Scientist: The target is a type II toxin-antitoxin system RelE/ParE family toxin from Methanoregulaceae: MPWTLIYSPRAFHQIRDLPEATRKRVLEKLEGLADKPLLHLRKLKDSPLYSFRTGDYRVLCALSTKKLIICVVKIGHRKNVYKDI

The starting design is a 64-residue minibinder: MDELKEMEQFLKEQGEKPPKEATSKQIEEYKKQGYRVEDFGDVVFIFKDKNSKYAFVARRKKEQ

Structure prediction before any mutation:
């Protein structure tokens, strides 16, 4: 059963501010996580979040395995995305 | 993390899973029901109300 993607306010604003080509690619790849997200996500050390890599960008997600939900929490360049987590 | 707890409470209150796809006609129906919609063309972010913190995303599909 496919997982449902939702987006936090921070993630939405970060997606809105991406260049159009990057935004399309990122959203397309995030949709592809819905079937088996744990195959494509790496759990972060010392954090409940998971990370997904696409080009120079990283997407941080929280998972609810009980409800089969992927919440996209933060999106940023690999140099900056892990700050404040 | 506060965002995770807020997300889980938001999802608990939803009741129904959001659709993964929507036609332009269905997207306009969401607007009429009071949902805030942020339209990027091939994907659409849909917030439950004007002040909703969380969005779901639907892929726009062709009308039939």
């Amino acid at each position: 059963m496919p997982w449902t993607l939702i987006y936090s306010p921070r993630a939405f604003h970060q997606i809105r501010d991406l260049p159009e080509a990057t935004r399309k690619r990122v959203l397309e790849k995030l949709e592809g996580l819905a079937d088996k997200p744990l195959l494509h996500l790496r759990k972060l050390k010392d954090s409940p979040l998971y990370s997904f890599r696409t080009g120079d960008y990283r997407v941080l997600c929280a998972l609810s395995t009980k409800k089969l939900i992927i919440c996209v929490v933060k999106i940023g360049h690999r140099k900056n995305v892990y700050k404040d987590i | 993390m506060d965002e995770l707890k807020e997300m889980e409470q938001f999802l608990k209150e939803q009741g129904e899973k959001p659709p993964k796809e929507a036609t332009s006609k269905q997207i306009e129906e969401y607007k009429k029901q009071g949902y805030r919609v942020e339209d990027f063309g091939d994907v659409v972010f849909i917030f439950k109300d004007k002040n909703s913190k969380y969005a779901f995303v639907a892929r726009r599909k062709k009308e039939q």

How does it sit on the target?

Colleague: It has no reliable placement. All structures and outcomes here are computed predictions, and real binding may differ.

Scientist: What does R59N do in the binder's third strand?

Colleague: Arg59 has no assignable partners, and predicted binding is weaker with asparagine. Neither design settles into place, so contacts offer no explanation.

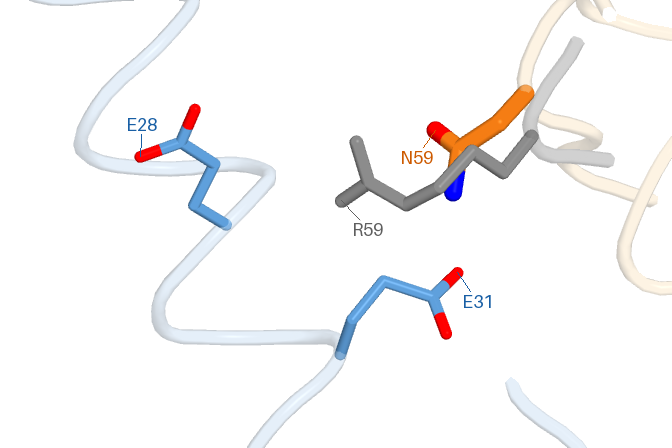
R59N with target Glu28 and Glu31, showing the old side chain in gray, the new in orange and target residues in blue. The close-ups each come from a single predicted structure, whose polar contacts are dashed; some don't hold up in repeat predictions, and the text doesn't count them.

Scientist: And F47W, in a loop?

Colleague: Phe47's contacts are likewise unknown. This variant is expected to be a much stronger binder and becomes the parent sequence. It takes a defined position with Trp47 against target Phe12, so the larger ring may supply a hydrophobic anchor.

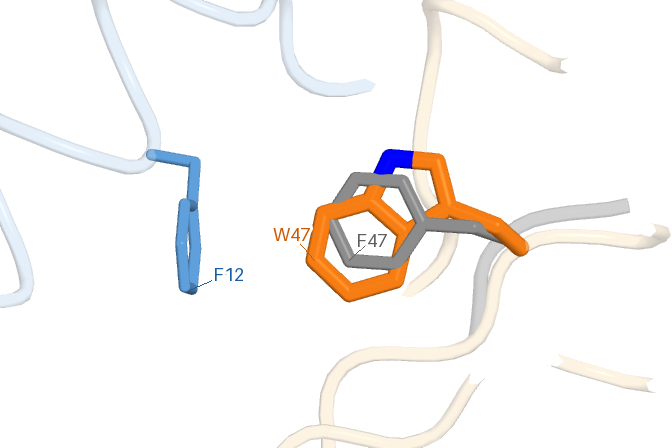
F47W with target Phe12.

Scientist: What about the loop substitution A55Y?

Colleague: Ala55 forms a backbone-to-backbone hydrogen bond with target Tyr7. Tyrosine is predicted to diminish binding sharply. The placement becomes uncertain, perhaps because a bulky ring cannot fit where the backbones meet.

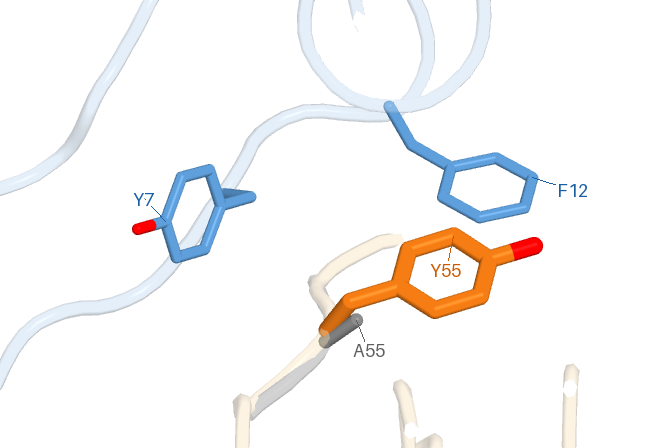
A55Y with target Tyr7 and Phe12.

Scientist: And F10M, in the first helix?

Colleague: Phe10 rests on target Ile6. Predicted binding is essentially unchanged, and the parent sequence keeps phenylalanine. Methionine also reaches Ile6, suggesting that either nonpolar side chain serves.

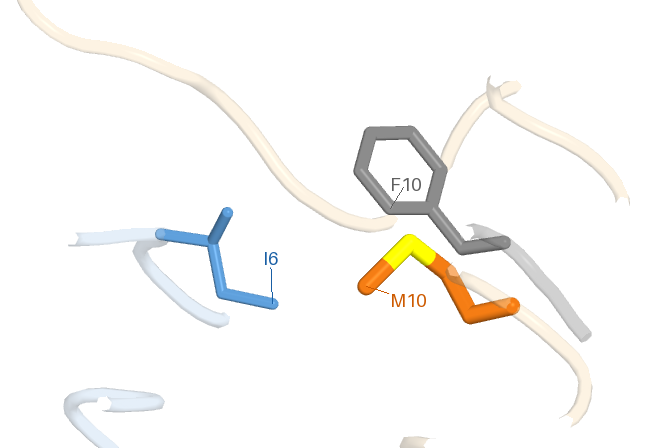
F10M with target Ile6.

Scientist: How does M7Y+F40K+V57F fare?

Colleague: Helical Met7 contacts target Ile6, Ile69 and Cys71. Loop residue Phe40 lies against target Phe12, Arg16 and Arg23, and strand residue Val57 against target Tyr7. The combination is expected to reduce affinity greatly. No clear arrangement remains. Crowding by the new rings or loss of the Phe40 ring could contribute, but their effects cannot be separated.

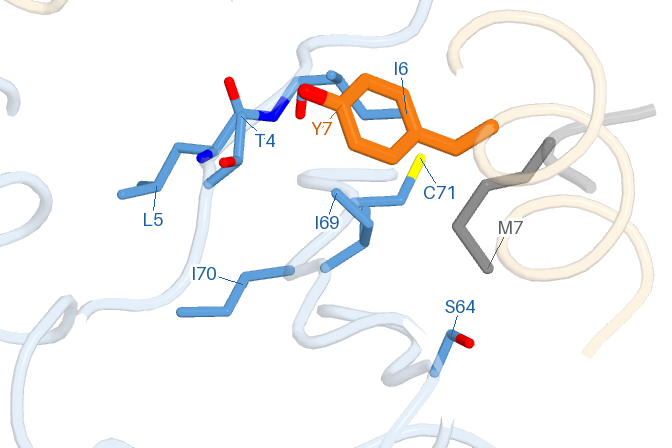
M7Y, laid onto the parent's pose, with target residues including Ile6, Ile69 and Cys71.

Scientist: What about E8R?

Colleague: Glu8, in the first helix, grazes target Lys67. The variant is expected to be a weaker binder. Arg8 finds no lasting partner, and reversing the charge may remove a mild attraction to that lysine.

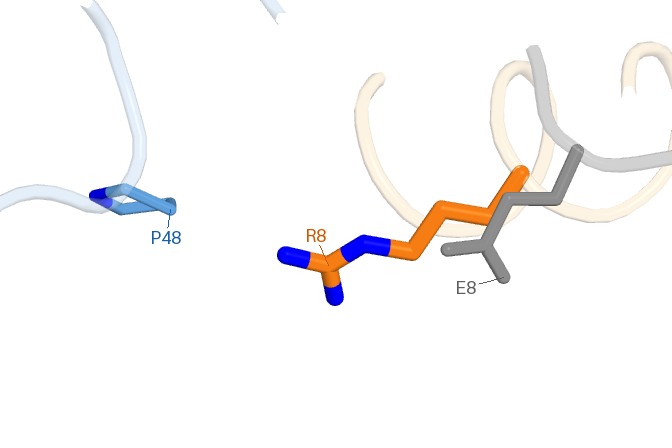
E8R with target Pro48, the old binder laid onto the new pose.

Scientist: And K20R+E38M+Y54Q?

Colleague: Loop residue Lys20 brushes target Pro2, Trp3 and Ala34, while Glu38 in the first strand meets target Phe12. Loop residue Tyr54 covers target Ile6, Ser8 and Cys71. Predicted binding is far weaker, with no dependable placement. Losing the Tyr54 ring is one possible cause, though it is not isolated.

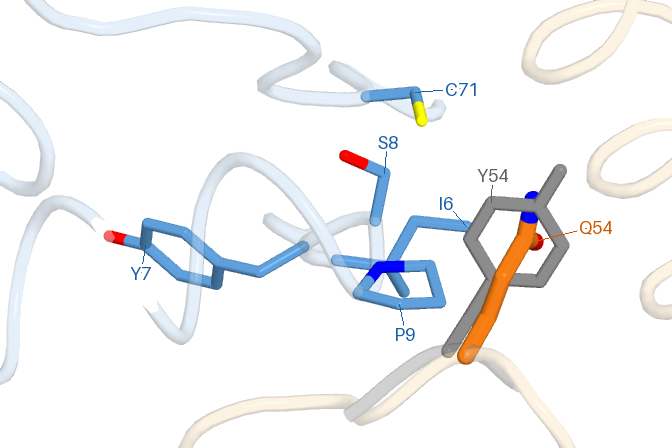
Y54Q with target residues including Ile6, Ser8 and Cys71.

Scientist: What does R59Q do?

Colleague: Arg59 lightly contacts target Glu28. Glutamine is predicted to diminish binding. It only skims target Glu31, although binder Glu8 gains a hydrogen bond to target Ser64. Together with R59N, this suggests that positive charge suits this acidic patch.

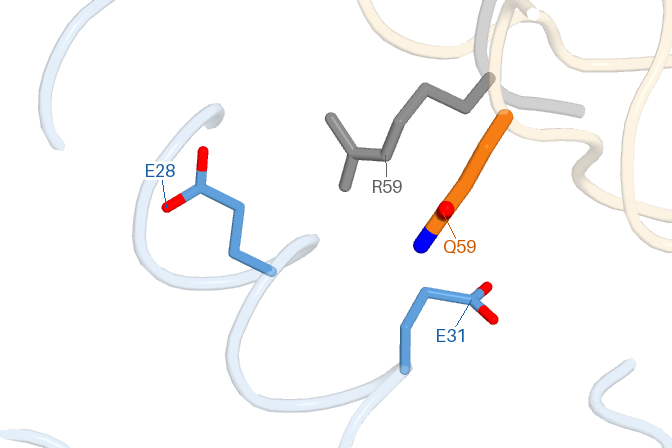
R59Q with target Glu28 and Glu31.

Scientist: And F40W+K53F+F56M?

Colleague: Phe40 sits against target Phe12, Arg16 and Arg23, loop residue Lys53 against target Pro9, and strand residue Phe56 against target Thr4 and Ile6. This is expected to be a much weaker binder. Its position is unresolved, and no single substitution can be blamed.

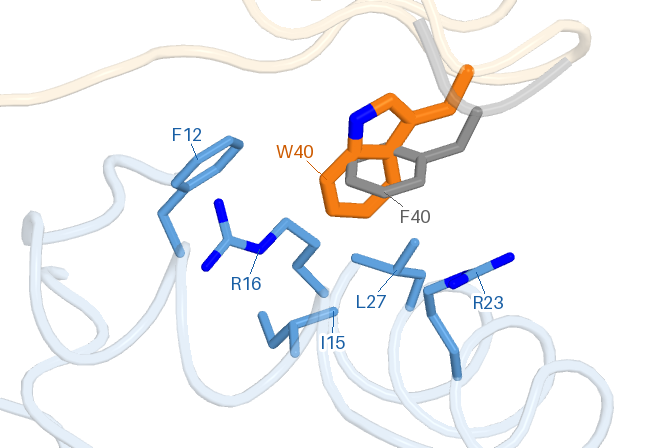
F40W with target residues including Phe12, Arg16 and Arg23.

Scientist: What about M7F+L11M+Y54D?

Colleague: Met7 and its helical neighbor Leu11 share target Ile69, while Met7 and Tyr54 share target Ile6 and Cys71. The set is expected to reduce affinity steeply. The binder loses its defined seat, possibly because this nonpolar patch tolerates neither the altered shapes nor an added charge.

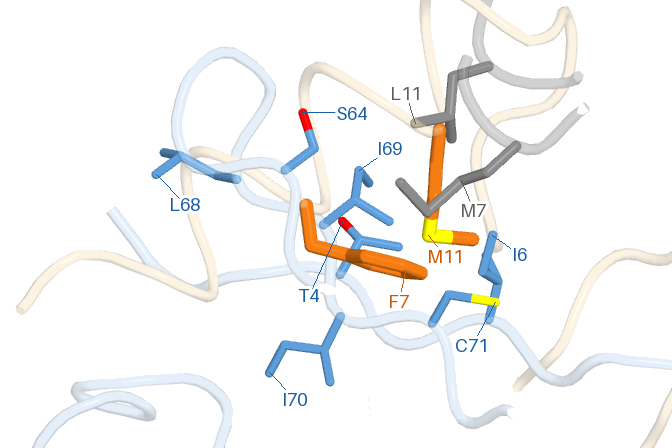
M7F+L11M, laid onto the parent's pose, with target residues including Ile6, Ile69 and Cys71.

Scientist: And F56Y?

Colleague: Phe56, in the third strand, lies over target Thr4 and Ile6. Tyrosine is predicted to boost binding and joins the parent sequence. It keeps both contacts, and binder Lys17 now leans on target Thr4. The hydroxyl may suit this partly polar spot while the ring preserves the packing.

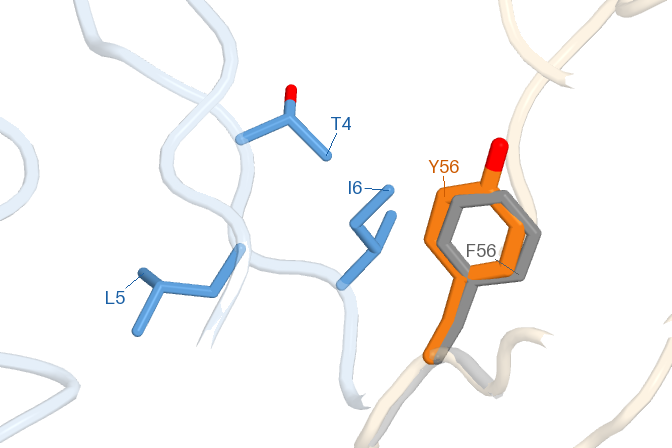
F56Y with target Thr4, Leu5 and Ile6.

Scientist: What does A55P do?

Colleague: Ala55 still pairs with the backbone of target Tyr7. Predicted binding is weaker. Proline only grazes Tyr7, and the binder shifts. Its Leu4, Met7 and Glu8 gain contacts with target Cys71, Ser8 and Ser64, respectively, but Leu11 leaves target Lys67 and Lys17 leaves target Thr4. Proline's rigidity may fit poorly among these particular neighbors.

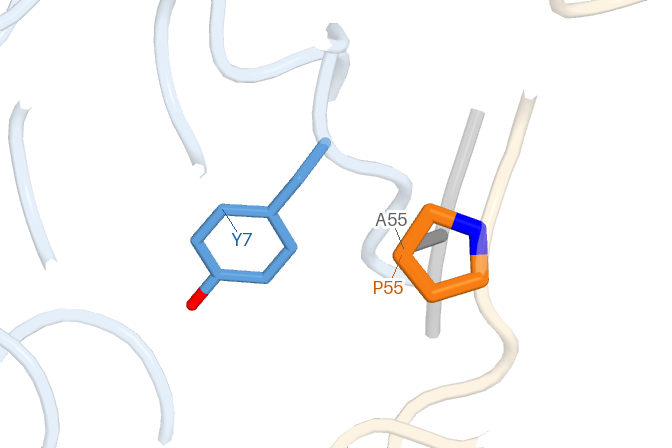
A55P with target Tyr7.

Scientist: How about E3Q+W47F+R59K?

Colleague: Helical Glu3 just reaches target Val73, Trp47 meets target Phe12, and Arg59 now forms a salt bridge with target Glu31. The variant is predicted to diminish binding severely and cannot be placed reliably. Reversing F47W is a plausible cause, given that substitution's effect alone, but the others may contribute.

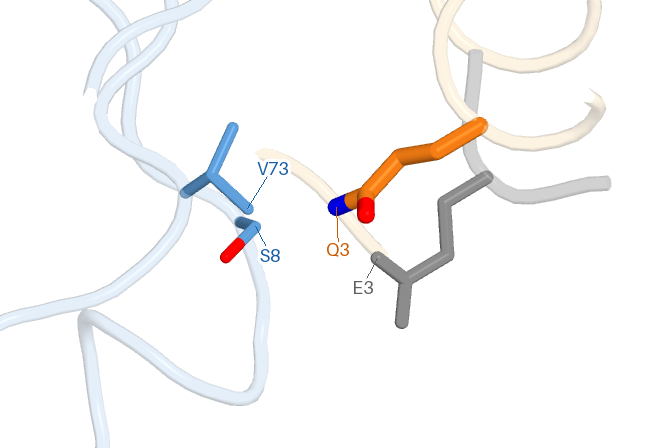
E3Q with target Ser8 and Val73.

Scientist: And L11I?

Colleague: Leu11 nestles against target Lys67 and Ile69. Predicted binding stays about the same, so the parent sequence retains leucine. Isoleucine keeps both partners, as seems reasonable for an equally sized hydrophobic residue.

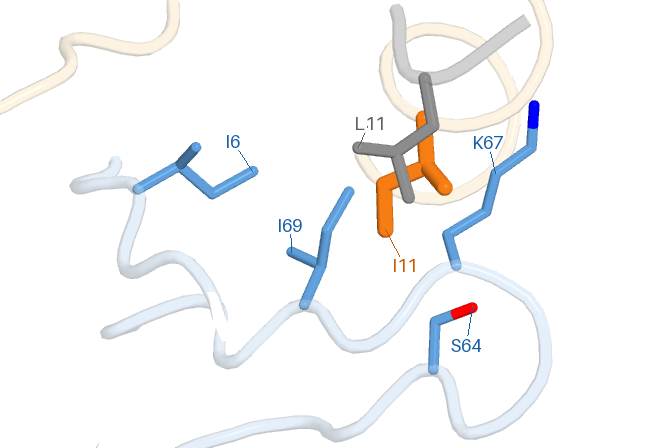
L11I with target Ile6, Ser64, Lys67 and Ile69.

Scientist: What about F40Y?

Colleague: Phe40 contacts target Phe12, Arg16 and Arg23. Tyrosine is expected to reduce affinity greatly, leaving no convincing placement. Only a hydroxyl is added, so the site may lack room for it or bury it without a partner.

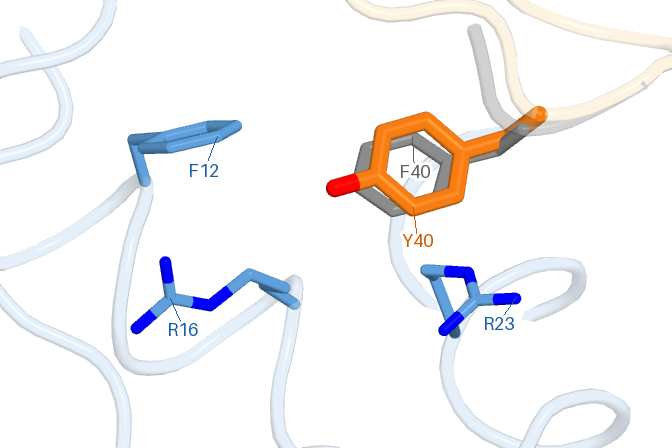
F40Y with target Phe12, Arg16 and Arg23.

Scientist: And Y54F+A55P+V57Q?

Colleague: Tyr54 covers target Ile6, Ser8 and Cys71, while Ala55 and Val57 both engage target Tyr7. Predicted binding is stronger, and all three enter the parent sequence.

Phe54 lies on target Ser8 and Pro9. Pro55 keeps the backbone bond to target Tyr7 and presses against it and Phe12. Gln57 contacts target Leu5 and Tyr7, pairs backbones with Leu5, and hydrogen bonds to Tyr7 and the target's Leu27 backbone. Binder Met7 and Leu11 gain packing, while Lys17, Lys53 and Tyr56 lose some contacts.

Since proline alone is unfavorable, its effect appears to depend on its neighbors. Glutamine's bonds may secure the strand, but no substitution earns sole credit.

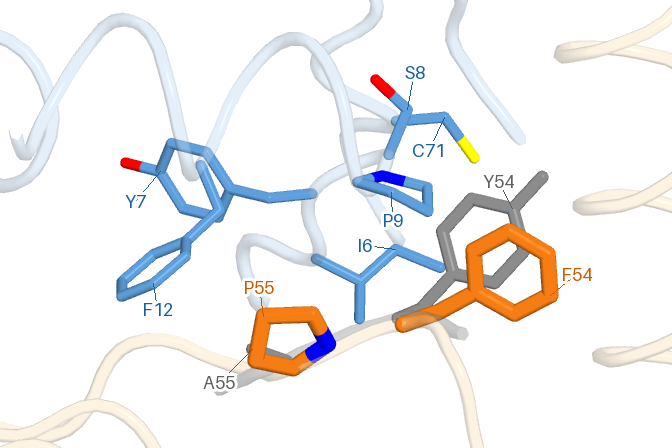
Y54F+A55P with target residues including Tyr7, Ser8, Pro9 and Phe12.

Scientist: What about Q9K+L11I+E38Q?

Colleague: Helical Gln9 has no consistent partner. Leu11 touches target Ile6 and Ile69 and makes a backbone hydrogen bond to target Lys67, and Glu38 meets target Phe12. The combination is expected to enhance affinity and is carried forward. Ile11 fits against target Ile6, Ser64, Lys67 and Ile69, Gln38 stays on Phe12, and Lys9 remains unengaged. L11I alone made little difference earlier, so the changed charge or new context may matter, but the contacts do not settle it.

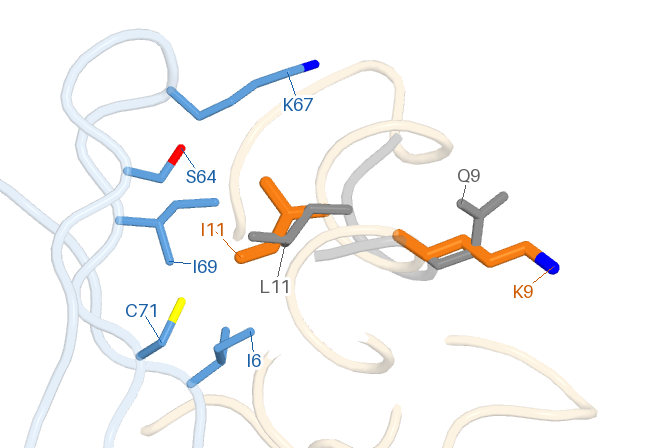
Q9K+L11I with target residues including Ile6, Ser64, Lys67 and Ile69.

Scientist: Which design comes out best overall?

Colleague: That variant, carrying Q9K+L11I+E38Q+F47W+Y54F+A55P+F56Y+V57Q. It has a confidently modelled interface and is expected to be a far stronger binder than the starting design.

Its sequence is: MDELKEMEKFIKEQGEKPPKEATSKQIEEYKKQGYRVQDFGDVVFIWKDKNSKFPYQARRKKEQ

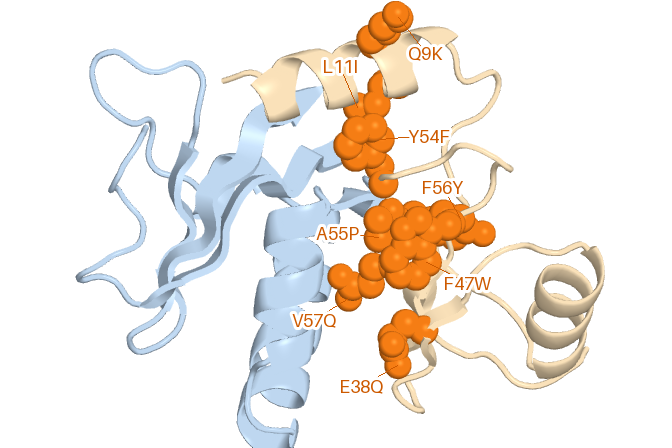
The final complex, with the target pale blue, the binder pale orange and side chains that differ from the start as orange spheres.

Scientist: What does this target want from a binder?

Colleague: The predictions favor aromatic rings around target Phe12, particularly tryptophan at binder position 47 and phenylalanine at 40, accompanied by Phe45. Along the target strand containing Leu5 and Tyr7, they favor backbone pairing, with Tyr56 and the combination of Phe54, Pro55 and Gln57.

On the binder's helix, nonpolar side chains at 7, 10 and 11 cover target Ile6 and its surroundings, with some latitude at 10 and 11. Arg59 supplies positive charge beside target Glu31.

The predictions argue against tyrosine at binder positions 40 or 55, arginine at 8, neutral amides at 59, and proline at 55 without its accompanying substitutions.